# Side-chain swaps in a nanobody against an ACT domain-containing protein

A phenylalanine on a β-strand of the target offered a binder a broad, nonpolar ring to cover. Around it lay tyrosines, threonines and charged side chains, spread over strands and adjoining loops. The target was an ACT domain-containing protein from Coriobacteriia, possibly a single domain of the full protein, and the binder was a nanobody (VHH).

Target sequence: MIDQITVFLENKRGRIASLCRTLGDANINMAALSVADTTEYGIVRIICSDTDAAIAALDAGGYRAVKTKVMAIAVPHHPGGAADLLEKLDDLDVDIEYFYCFSTTDDLAVLALKISDPASAAEASWAIEKAGFHVFDQDEIE

Starting nanobody: QVQLVESGGGLVQAGGSLRLSCAASGSTDDIYIMGWYRQAPGKQRELVAAIFSDGDIDYADSVKGRFTLSRDNAKNTVYLQMNSLKPEDTAVYYCNVITEVEYWGQGTQVTVSS

Co-folded model of the target and the binder:
Amino acid sequence: MIDQITVFLENKRGRIASLCRTLGDANINMAALSVADTTEYGIVRIICSDTDAAIAALDAGGYRAVKTKVMAIAVPHHPGGAADLLEKLDDLDVDIEYFYCFSTTDDLAVLALKISDPASAAEASWAIEKAGFHVFDQDEIE
Amino acid sequence: QVQLVESGGGLVQAGGSLRLSCAASGSTDDIYIMGWYRQAPGKQRELVAAIFSDGDIDYADSVKGRFTLSRDNAKNTVYLQMNSLKPEDTAVYYCNVITEVEYWGQGTQVTVSS
Repeated sequence: MIDQITVFLENKRGRIASLCRTLGDANINMAALSVADTTEYGIVRIICSDTDAAIAALDAGGYRAVKTKVMAIAVPHHPGGAADLLEKLDDLDVDIEYFYCFSTTDDLAVLALKISDPASAAEASWAIEKAGFHVFDQDEIE
Repeated sequence: QVQLVESGGGLVQAGGSLRLSCAASGSTDDIYIMGWYRQAPGKQRELVAAIFSDGDIDYADSVKGRFTLSRDNAKNTVYLQMNSLKPEDTAVYYCNVITEVEYWGQGTQVTVSS
């Protein structure tokens, strides 16, 4: 499991840009950024190497930020790579709340996945690695 | 998963009061925002009030000074005290909870008669 930063923003013009400026001014480089909307608030999902520094900068900037545990899994970067992983997770009866791709190379894509049940995530991590996928640790995040 | 149980709706005369309640159960350790929305016939659903995990509360301008949102953290329950009710407050009121994703209650009808 790795740390994701989850930020709740009012749906106002310029709020995402201000969030990114706050992190940039604190010298935080984001490895990933994903945005989801709710009715009144945006949910911004951020992966970076120094999660504690990023949260401290966001708190100082007046943002509501929390840590969320997600799985980060490398899949082959070819047609069907993500489907192979998702089918394996379905076979394991793992309930995924959301996922997004946050890194690609010529050979690999890295997916972040939020698992509904933490106990299922731990069991799934073992089965997924046994199936030949690489599950990332926090210290592997650039 | 979060399950929401709403109560407290009903029929009330203008100038009256109602208290809505919404109890959250299930995976409640990650609740960051709880609150109420409402939808009148033919209108879009709108925010009424929301409370954040730090205790800060947003109110719609149309309800400020009349409605009070409060939370019992031990019960994961929010209450909406609605005072000085107007016919314009007539709507279905929906509990809303935000964890990593958004959850909705089934809705409770509030009807304010003249």

All structures and outcomes here came from computation, and no affinity was measured. Residues are numbered sequentially along each chain, without an antibody numbering scheme.

In the starting model, the nanobody's Tyr32 and Ile33, in the first binding loop (CDR1), and Ile98, in CDR3, rested on that phenylalanine, target Phe8. CDR2 faced target Tyr41 and Arg64, while the CDR3 glutamates Glu100 and Glu102 made hydrogen bonds to target threonines. Each variant was built from the best design so far, called the parent, and compared with it.

## D58L and E102D

Predicted affinity fell with D58L and E102D, and the pair was dropped. In the parent, binder Asp58 had hydrogen-bonded to target Tyr41, although it sat near the like charge of Glu10. Binder Glu102 had touched target Thr38 and bonded to the side chain and backbone of Thr39. The variant could not be placed reliably. Leucine lacks a hydrogen-bonding side chain and aspartate has a shorter reach than glutamate, so either swap could have been responsible.

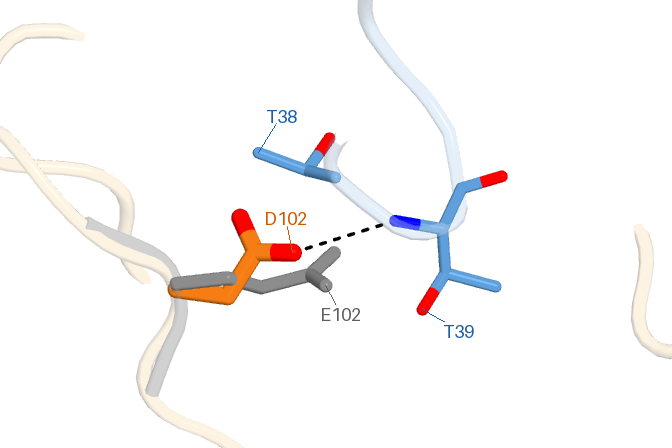
E102D is shown with the old side chain in gray, the new one in orange, and target Thr38 and Thr39 in blue. Dashes in these pictures mark polar contacts in a single prediction; the description keeps to bonds found in a majority of the models.

## F52W

The F52W variant was predicted to bind more tightly and became the parent. Phe52 in CDR2 had lain against target Tyr41 and Arg64. Tryptophan kept both contacts and also reached Phe8, while binder Asp56 settled against Arg64. The larger ring system probably helped by spanning more of this aromatic patch.

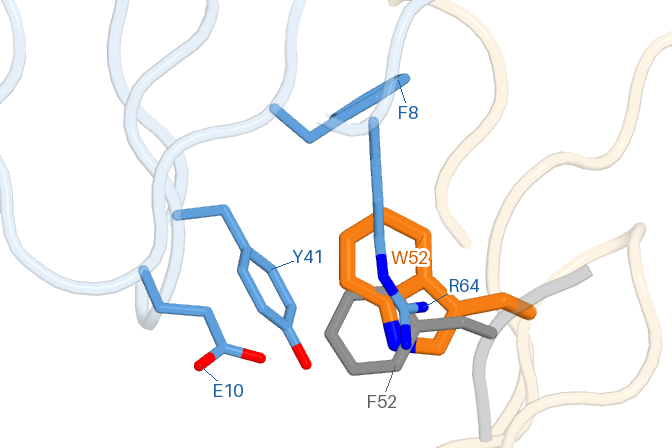
F52W is shown with target Phe8, Glu10, Tyr41 and Arg64.

## D56E

D56E left predicted affinity about the same, so the parent kept Asp56. Either acid at this CDR2 position formed a salt bridge with target Arg64, which suggests that the charge mattered more than the length. Glutamate gave up close packing on that arginine, and binder Ile33 and Tyr37 lost touch with target Phe8 and Glu40, respectively, at no evident cost.

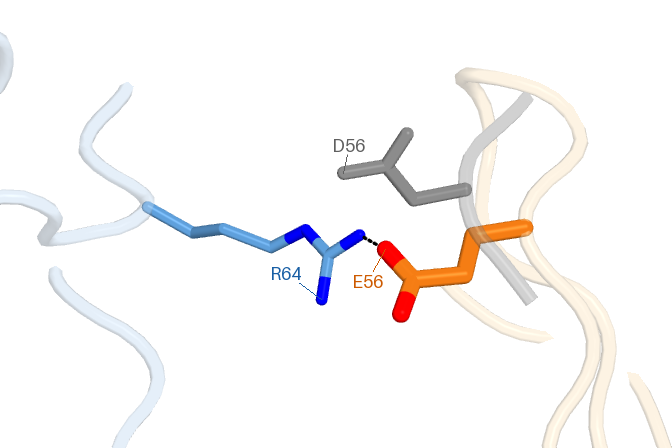
D56E is shown beside target Arg64.

## I98R

The predicted effect of I98R was strongly negative, and isoleucine stayed. Ile98 in CDR3 had nestled against target Thr38 and Tyr41, whereas the arginine variant yielded no dependable complex. A long, charged side chain was probably hard to accommodate where a compact, nonpolar one had been.

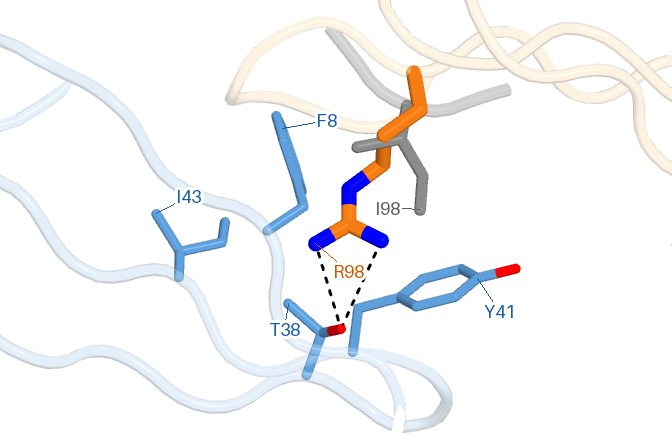
I98R is shown with target Phe8, Thr38, Tyr41 and Ile43.

## D58Y and E102L

Together, D58Y and E102L lowered predicted affinity sharply, and neither was kept. Binder Asp58 had been close to target Glu10, and binder Glu102 had engaged the target's Thr38 and Thr39. A leucine side chain cannot supply the hydrogen bonds to Thr39, which is a plausible cause. With paired swaps and no trustworthy structure, however, the loss could not be assigned to either.

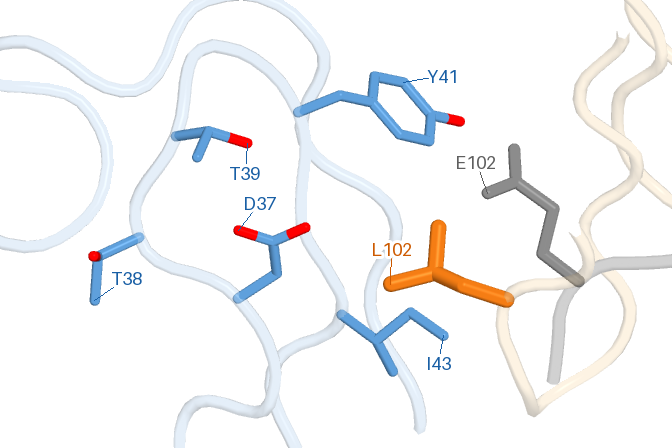
E102L is shown with target Asp37, Thr38, Thr39, Tyr41 and Ile43.

## I33R

With I33R, the nanobody was predicted to bind more weakly, and the swap was discarded. Ile33 in CDR1 had touched target Phe8 and Tyr41. The variant's position on the target was uncertain, but trading a small hydrocarbon for a bulky cation may have disturbed the packing on those rings.

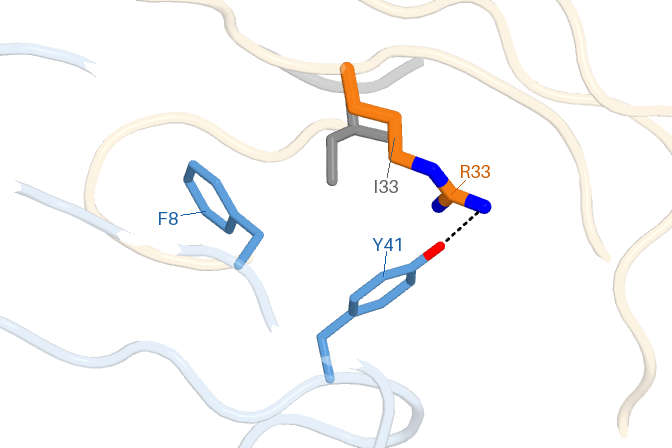
I33R is shown beside target Phe8 and Tyr41.

## W52Y

Predicted affinity fell steeply with W52Y, so tryptophan remained. Binder Trp52 had covered target Phe8, Tyr41 and Arg64, and no convincing arrangement emerged for tyrosine. Its smaller ring may have covered too little, and its hydroxyl may have added a polar demand that the original phenylalanine did not have.

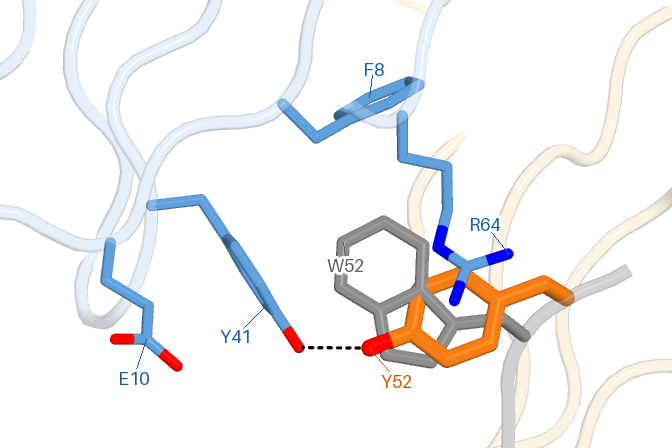
W52Y is shown with target Phe8, Glu10, Tyr41 and Arg64.

## Y32Q and I33Y

The CDR1 swaps Y32Q and I33Y had a large negative predicted effect and were set aside. Binder Tyr32 had rested on target Phe8 and Val66, and binder Ile33 on Phe8 and Tyr41. The new contacts could not be modelled with confidence. Glutamine removed an aromatic surface while tyrosine added bulk next door, and either change might have spoiled the fit.

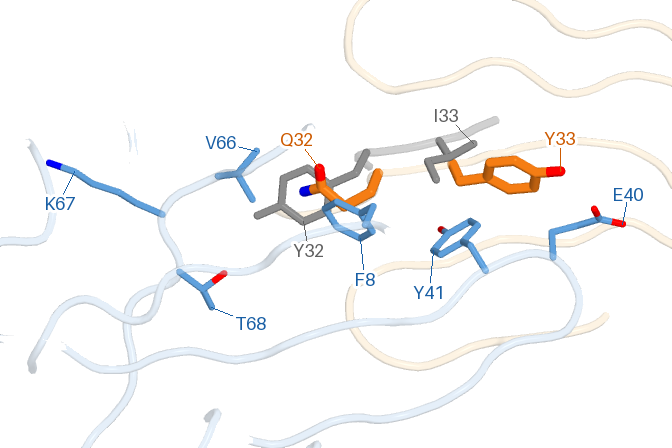
Y32Q and I33Y are shown with target residues including Phe8, Tyr41 and Val66.

## S27Y and S53I

Predicted affinity rose with S27Y and S53I, and both passed into the parent. Neither position, in CDR1 and CDR2 respectively, made lasting contact with the target before or after. Elsewhere, binder Thr28 gained a hydrogen bond to the backbone of target Ser116, and binder Asp29 gained a salt bridge to target Lys114 while approaching the like charge of Glu97. Binder Ile33 and Asp56 lost their packing on Phe8 and Arg64, respectively. The benefit may have come indirectly from a shift in the loops, and neither swap could be credited alone.

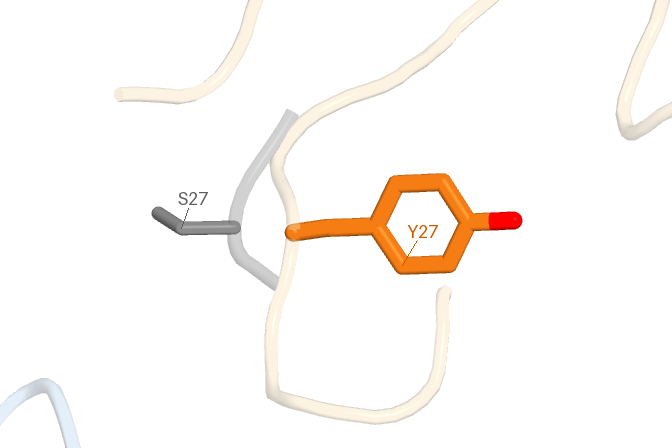
S27Y is shown with no target residue near enough to be drawn.

## I98Y

The I98Y variant was predicted to bind more weakly and was not retained. Binder Ile98 had touched target Thr38 and Tyr41. Tyrosine extended this to Phe8 and Ile43 and hydrogen-bonded to Thr38 and the backbone of Glu40 and Tyr41. However, the nanobody's framework residues Tyr37 and Leu47 lost contact with target Thr39 and Glu40, respectively, and its Asp58 lost a hydrogen bond to Tyr41. The local gains apparently came at the expense of the wider fit.

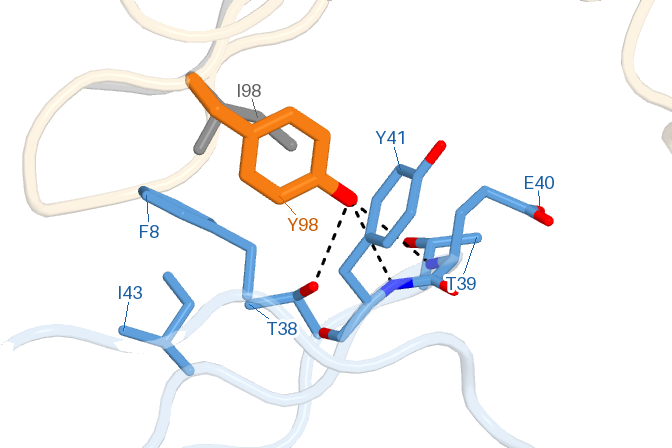
I98Y is shown with target Phe8, Thr38, Thr39, Glu40, Tyr41 and Ile43.

## A50K and E102F

Combining A50K with E102F made predicted affinity fall sharply, and the parent stood. Ala50 in CDR2 had only grazed target Tyr41, whereas lysine formed a salt bridge with Glu10. Binder Phe102 lay against target Thr38, Tyr41 and Ile43 but lacked the glutamate's hydrogen bonds to Thr39. Binder Ile98 gained contact with Phe8, while the same Tyr37, Leu47 and Asp58 contacts disappeared as with I98Y. The losses seem to have outweighed the gains, though each swap's share was unknown.

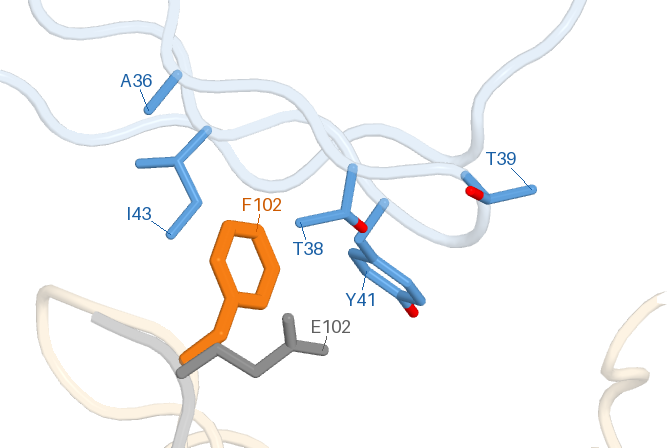
E102F is shown with target Ala36, Thr38, Thr39, Tyr41 and Ile43.

## W52Y with Tyr27 and Ile53 present

On the updated parent, the predicted effect of W52Y was again strongly negative, and Trp52 was kept. The tryptophan had still spanned target Phe8, Tyr41 and Arg64, and the tyrosine variant again lacked a well-defined complex. The preference thus survived a change at the adjacent binder position.

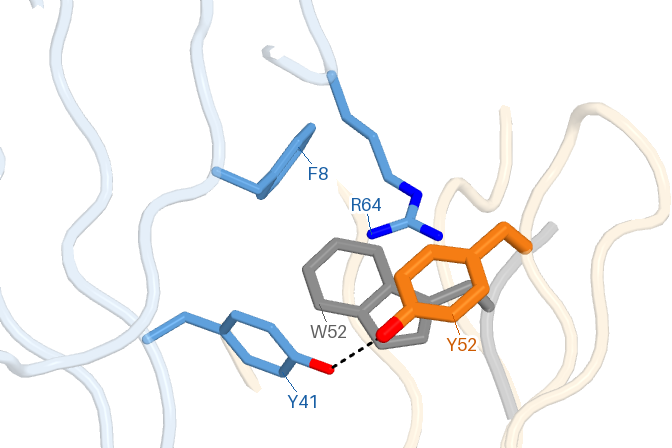
W52Y is shown beside target Phe8, Tyr41 and Arg64.

## Y32W

Y32W raised predicted affinity greatly, and this variant became the parent. Binder Tyr32 had contacted target Phe8 and Val66, and tryptophan held both while extending to Arg64. Binder Ala50 also closed onto target Tyr41, and binder Ile98 onto Phe8. As at position 52, a broad indole ring seemed to suit the surface between Phe8 and Arg64.

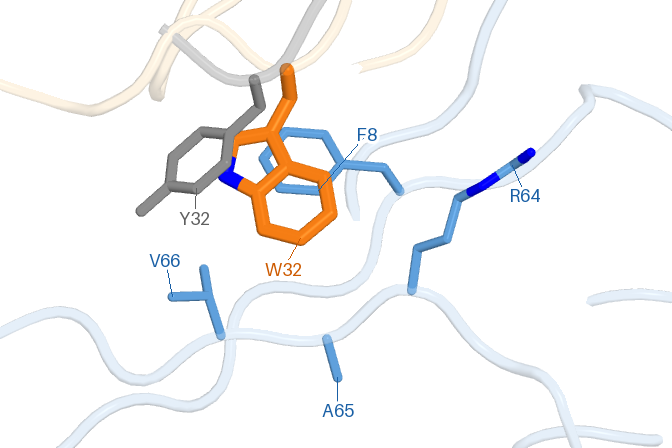
Y32W is shown with target Phe8, Arg64, Ala65 and Val66.

## D54S

The D54S variant was predicted to bind far more weakly and was dropped. Asp54 in CDR2 had formed a salt bridge with target Arg64, whereas serine found no stable partner. Binder Trp32 also lost Arg64, and binder Ala50 and Asp58 lost their contacts with Tyr41. The charge pair probably helped to seat the surrounding interface.

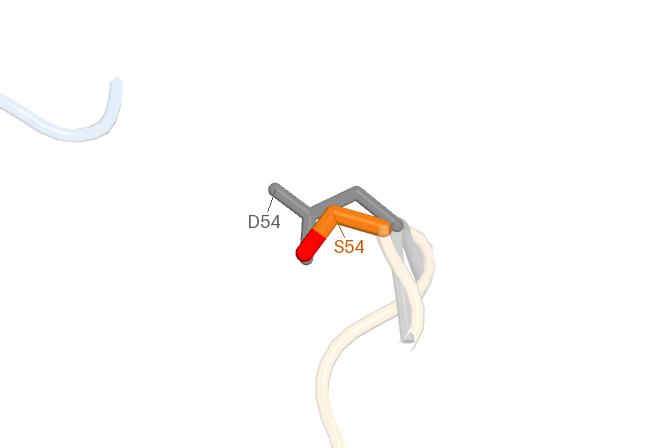
D54S is shown with the old binder laid onto the new pose and no target residue close enough to draw.

## E100H

Predicted affinity dropped steeply with E100H, so glutamate stayed. Glu100 in CDR3 had hydrogen-bonded to target Thr6, Thr68 and Tyr98. Histidine kept the backbone hydrogen bond to target Arg45 and the contact with Lys114, but exchanged the other bonds for one to Glu97. Binder Ala50 also came away from Tyr41. A carboxylate appeared better matched to this cluster of hydroxyls beside a lysine.

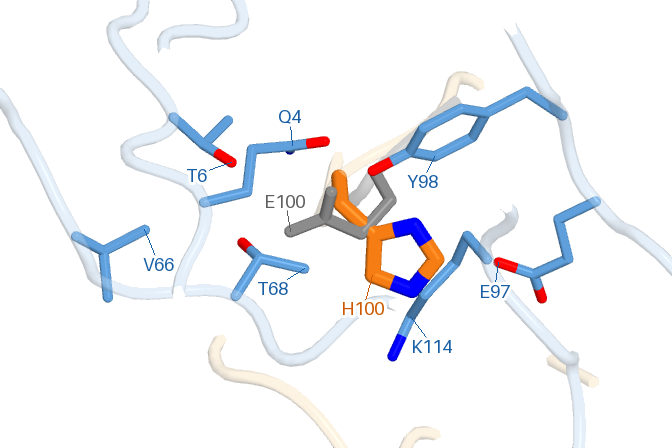
E100H is shown with target residues including Thr6, Thr68, Glu97, Tyr98 and Lys114.

## D54K

D54K had a strongly negative predicted effect and was discarded. Binder Asp54 had paired with target Arg64, but lysine merely brushed target Asp59 and Ala65. Among other rearrangements, binder Asp58 replaced Asp56 as a salt-bridge partner of Arg64, Trp32 lost that arginine, and Trp52 traded target Tyr41 for Val66. Since neutral serine had also fared badly, loss of the acid was a likelier common cause than repulsion alone.

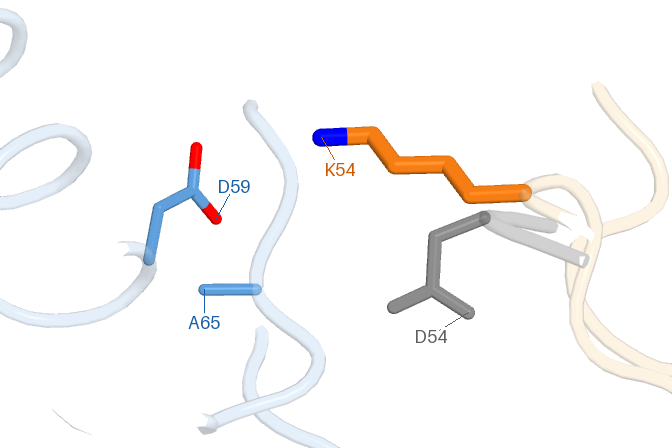
D54K is shown near target Asp59 and Ala65, with the old binder laid onto the new pose.

## I98F

With I98F, predicted affinity fell a long way, and isoleucine was retained. Binder Ile98 had touched target Phe8 and Thr38. Phenylalanine added Tyr41 and Ile43, but binder Glu102 lost its hydrogen bonds to Thr39. Arginine, tyrosine and phenylalanine are all larger than isoleucine, which suggests that extra bulk here unsettled neighbouring contacts.

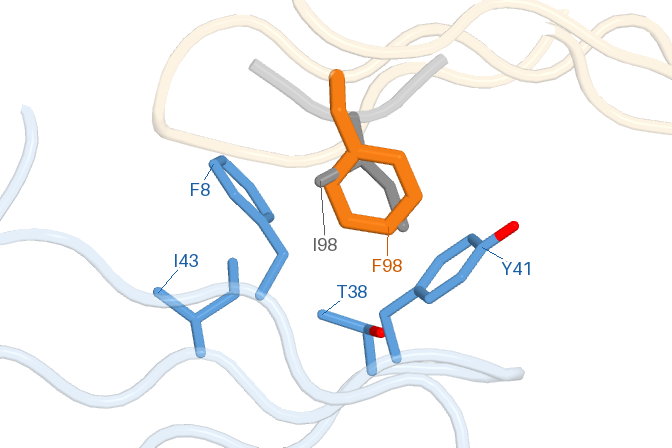
I98F is shown with target Phe8, Thr38, Tyr41 and Ile43.

## E100K

The E100K variant was predicted to bind much more weakly, leaving the parent unchanged. Binder Glu100 had bonded to target Thr6, Thr68 and Tyr98, and no reliable placement was found with lysine. An ammonium group cannot accept those hydrogen bonds and might also repel target Lys114. As with histidine, the missing carboxylate was the likely problem.

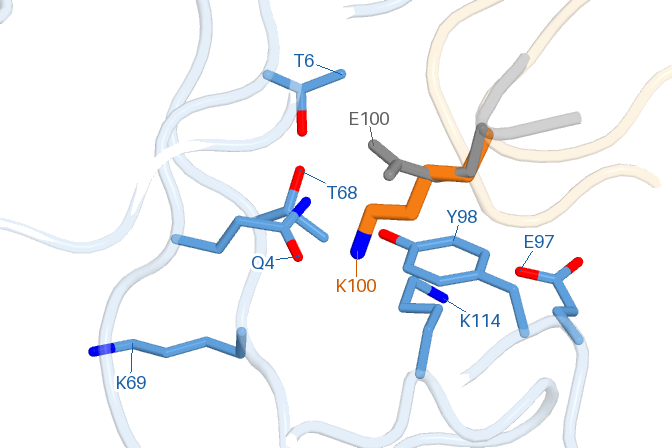
E100K is shown laid onto the earlier design's pose, with target residues including Thr6, Thr68, Tyr98 and Lys114.

## The design with S27Y, Y32W, F52W and S53I

The best design overall carried S27Y, Y32W, F52W and S53I. It was predicted to bind far more tightly than the starting nanobody, and its interface was modelled with confidence.

Final nanobody: QVQLVESGGGLVQAGGSLRLSCAASGYTDDIWIMGWYRQAPGKQRELVAAIWIDGDIDYADSVKGRFTLSRDNAKNTVYLQMNSLKPEDTAVYYCNVITEVEYWGQGTQVTVSS

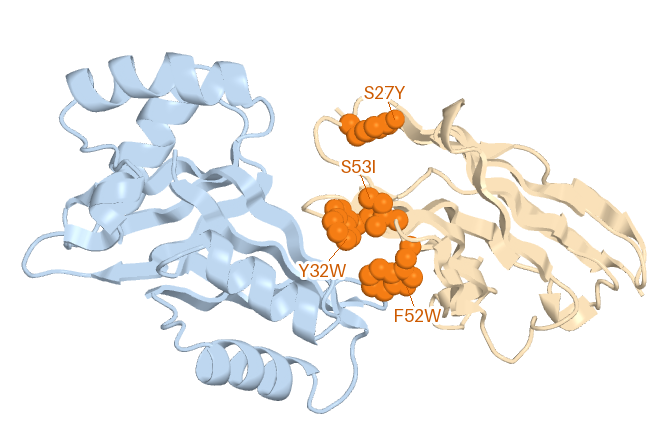
The whole final complex is shown with the target in pale blue, the binder in pale orange, and side chains that differ from the start as orange spheres.

## What this target wants from a binder

The predictions favored broad aromatic cover of target Phe8 and Arg64, supplied by tryptophans at binder positions 32 and 52. Beside them, they favored compact, nonpolar isoleucines at 33 and 98. Tyr27 and Ile53 were favorable as a pair, apparently through an indirect effect.

Acidic binder residues carried much of the polar interface. The clearest preferences were for Asp54 opposite target Arg64 and for Glu100 among target Thr6, Thr68 and Tyr98, while position 56 accepted either acid. Binder Glu102, bonded to target Thr39, also looked worth preserving, although it was never swapped alone.

The predictions argued against tyrosine at 52, arginine at 33, larger side chains at 98, and removal of the acid at 54 or 100. They also cautioned against swaps that gain contacts for one residue while costing its neighbours theirs.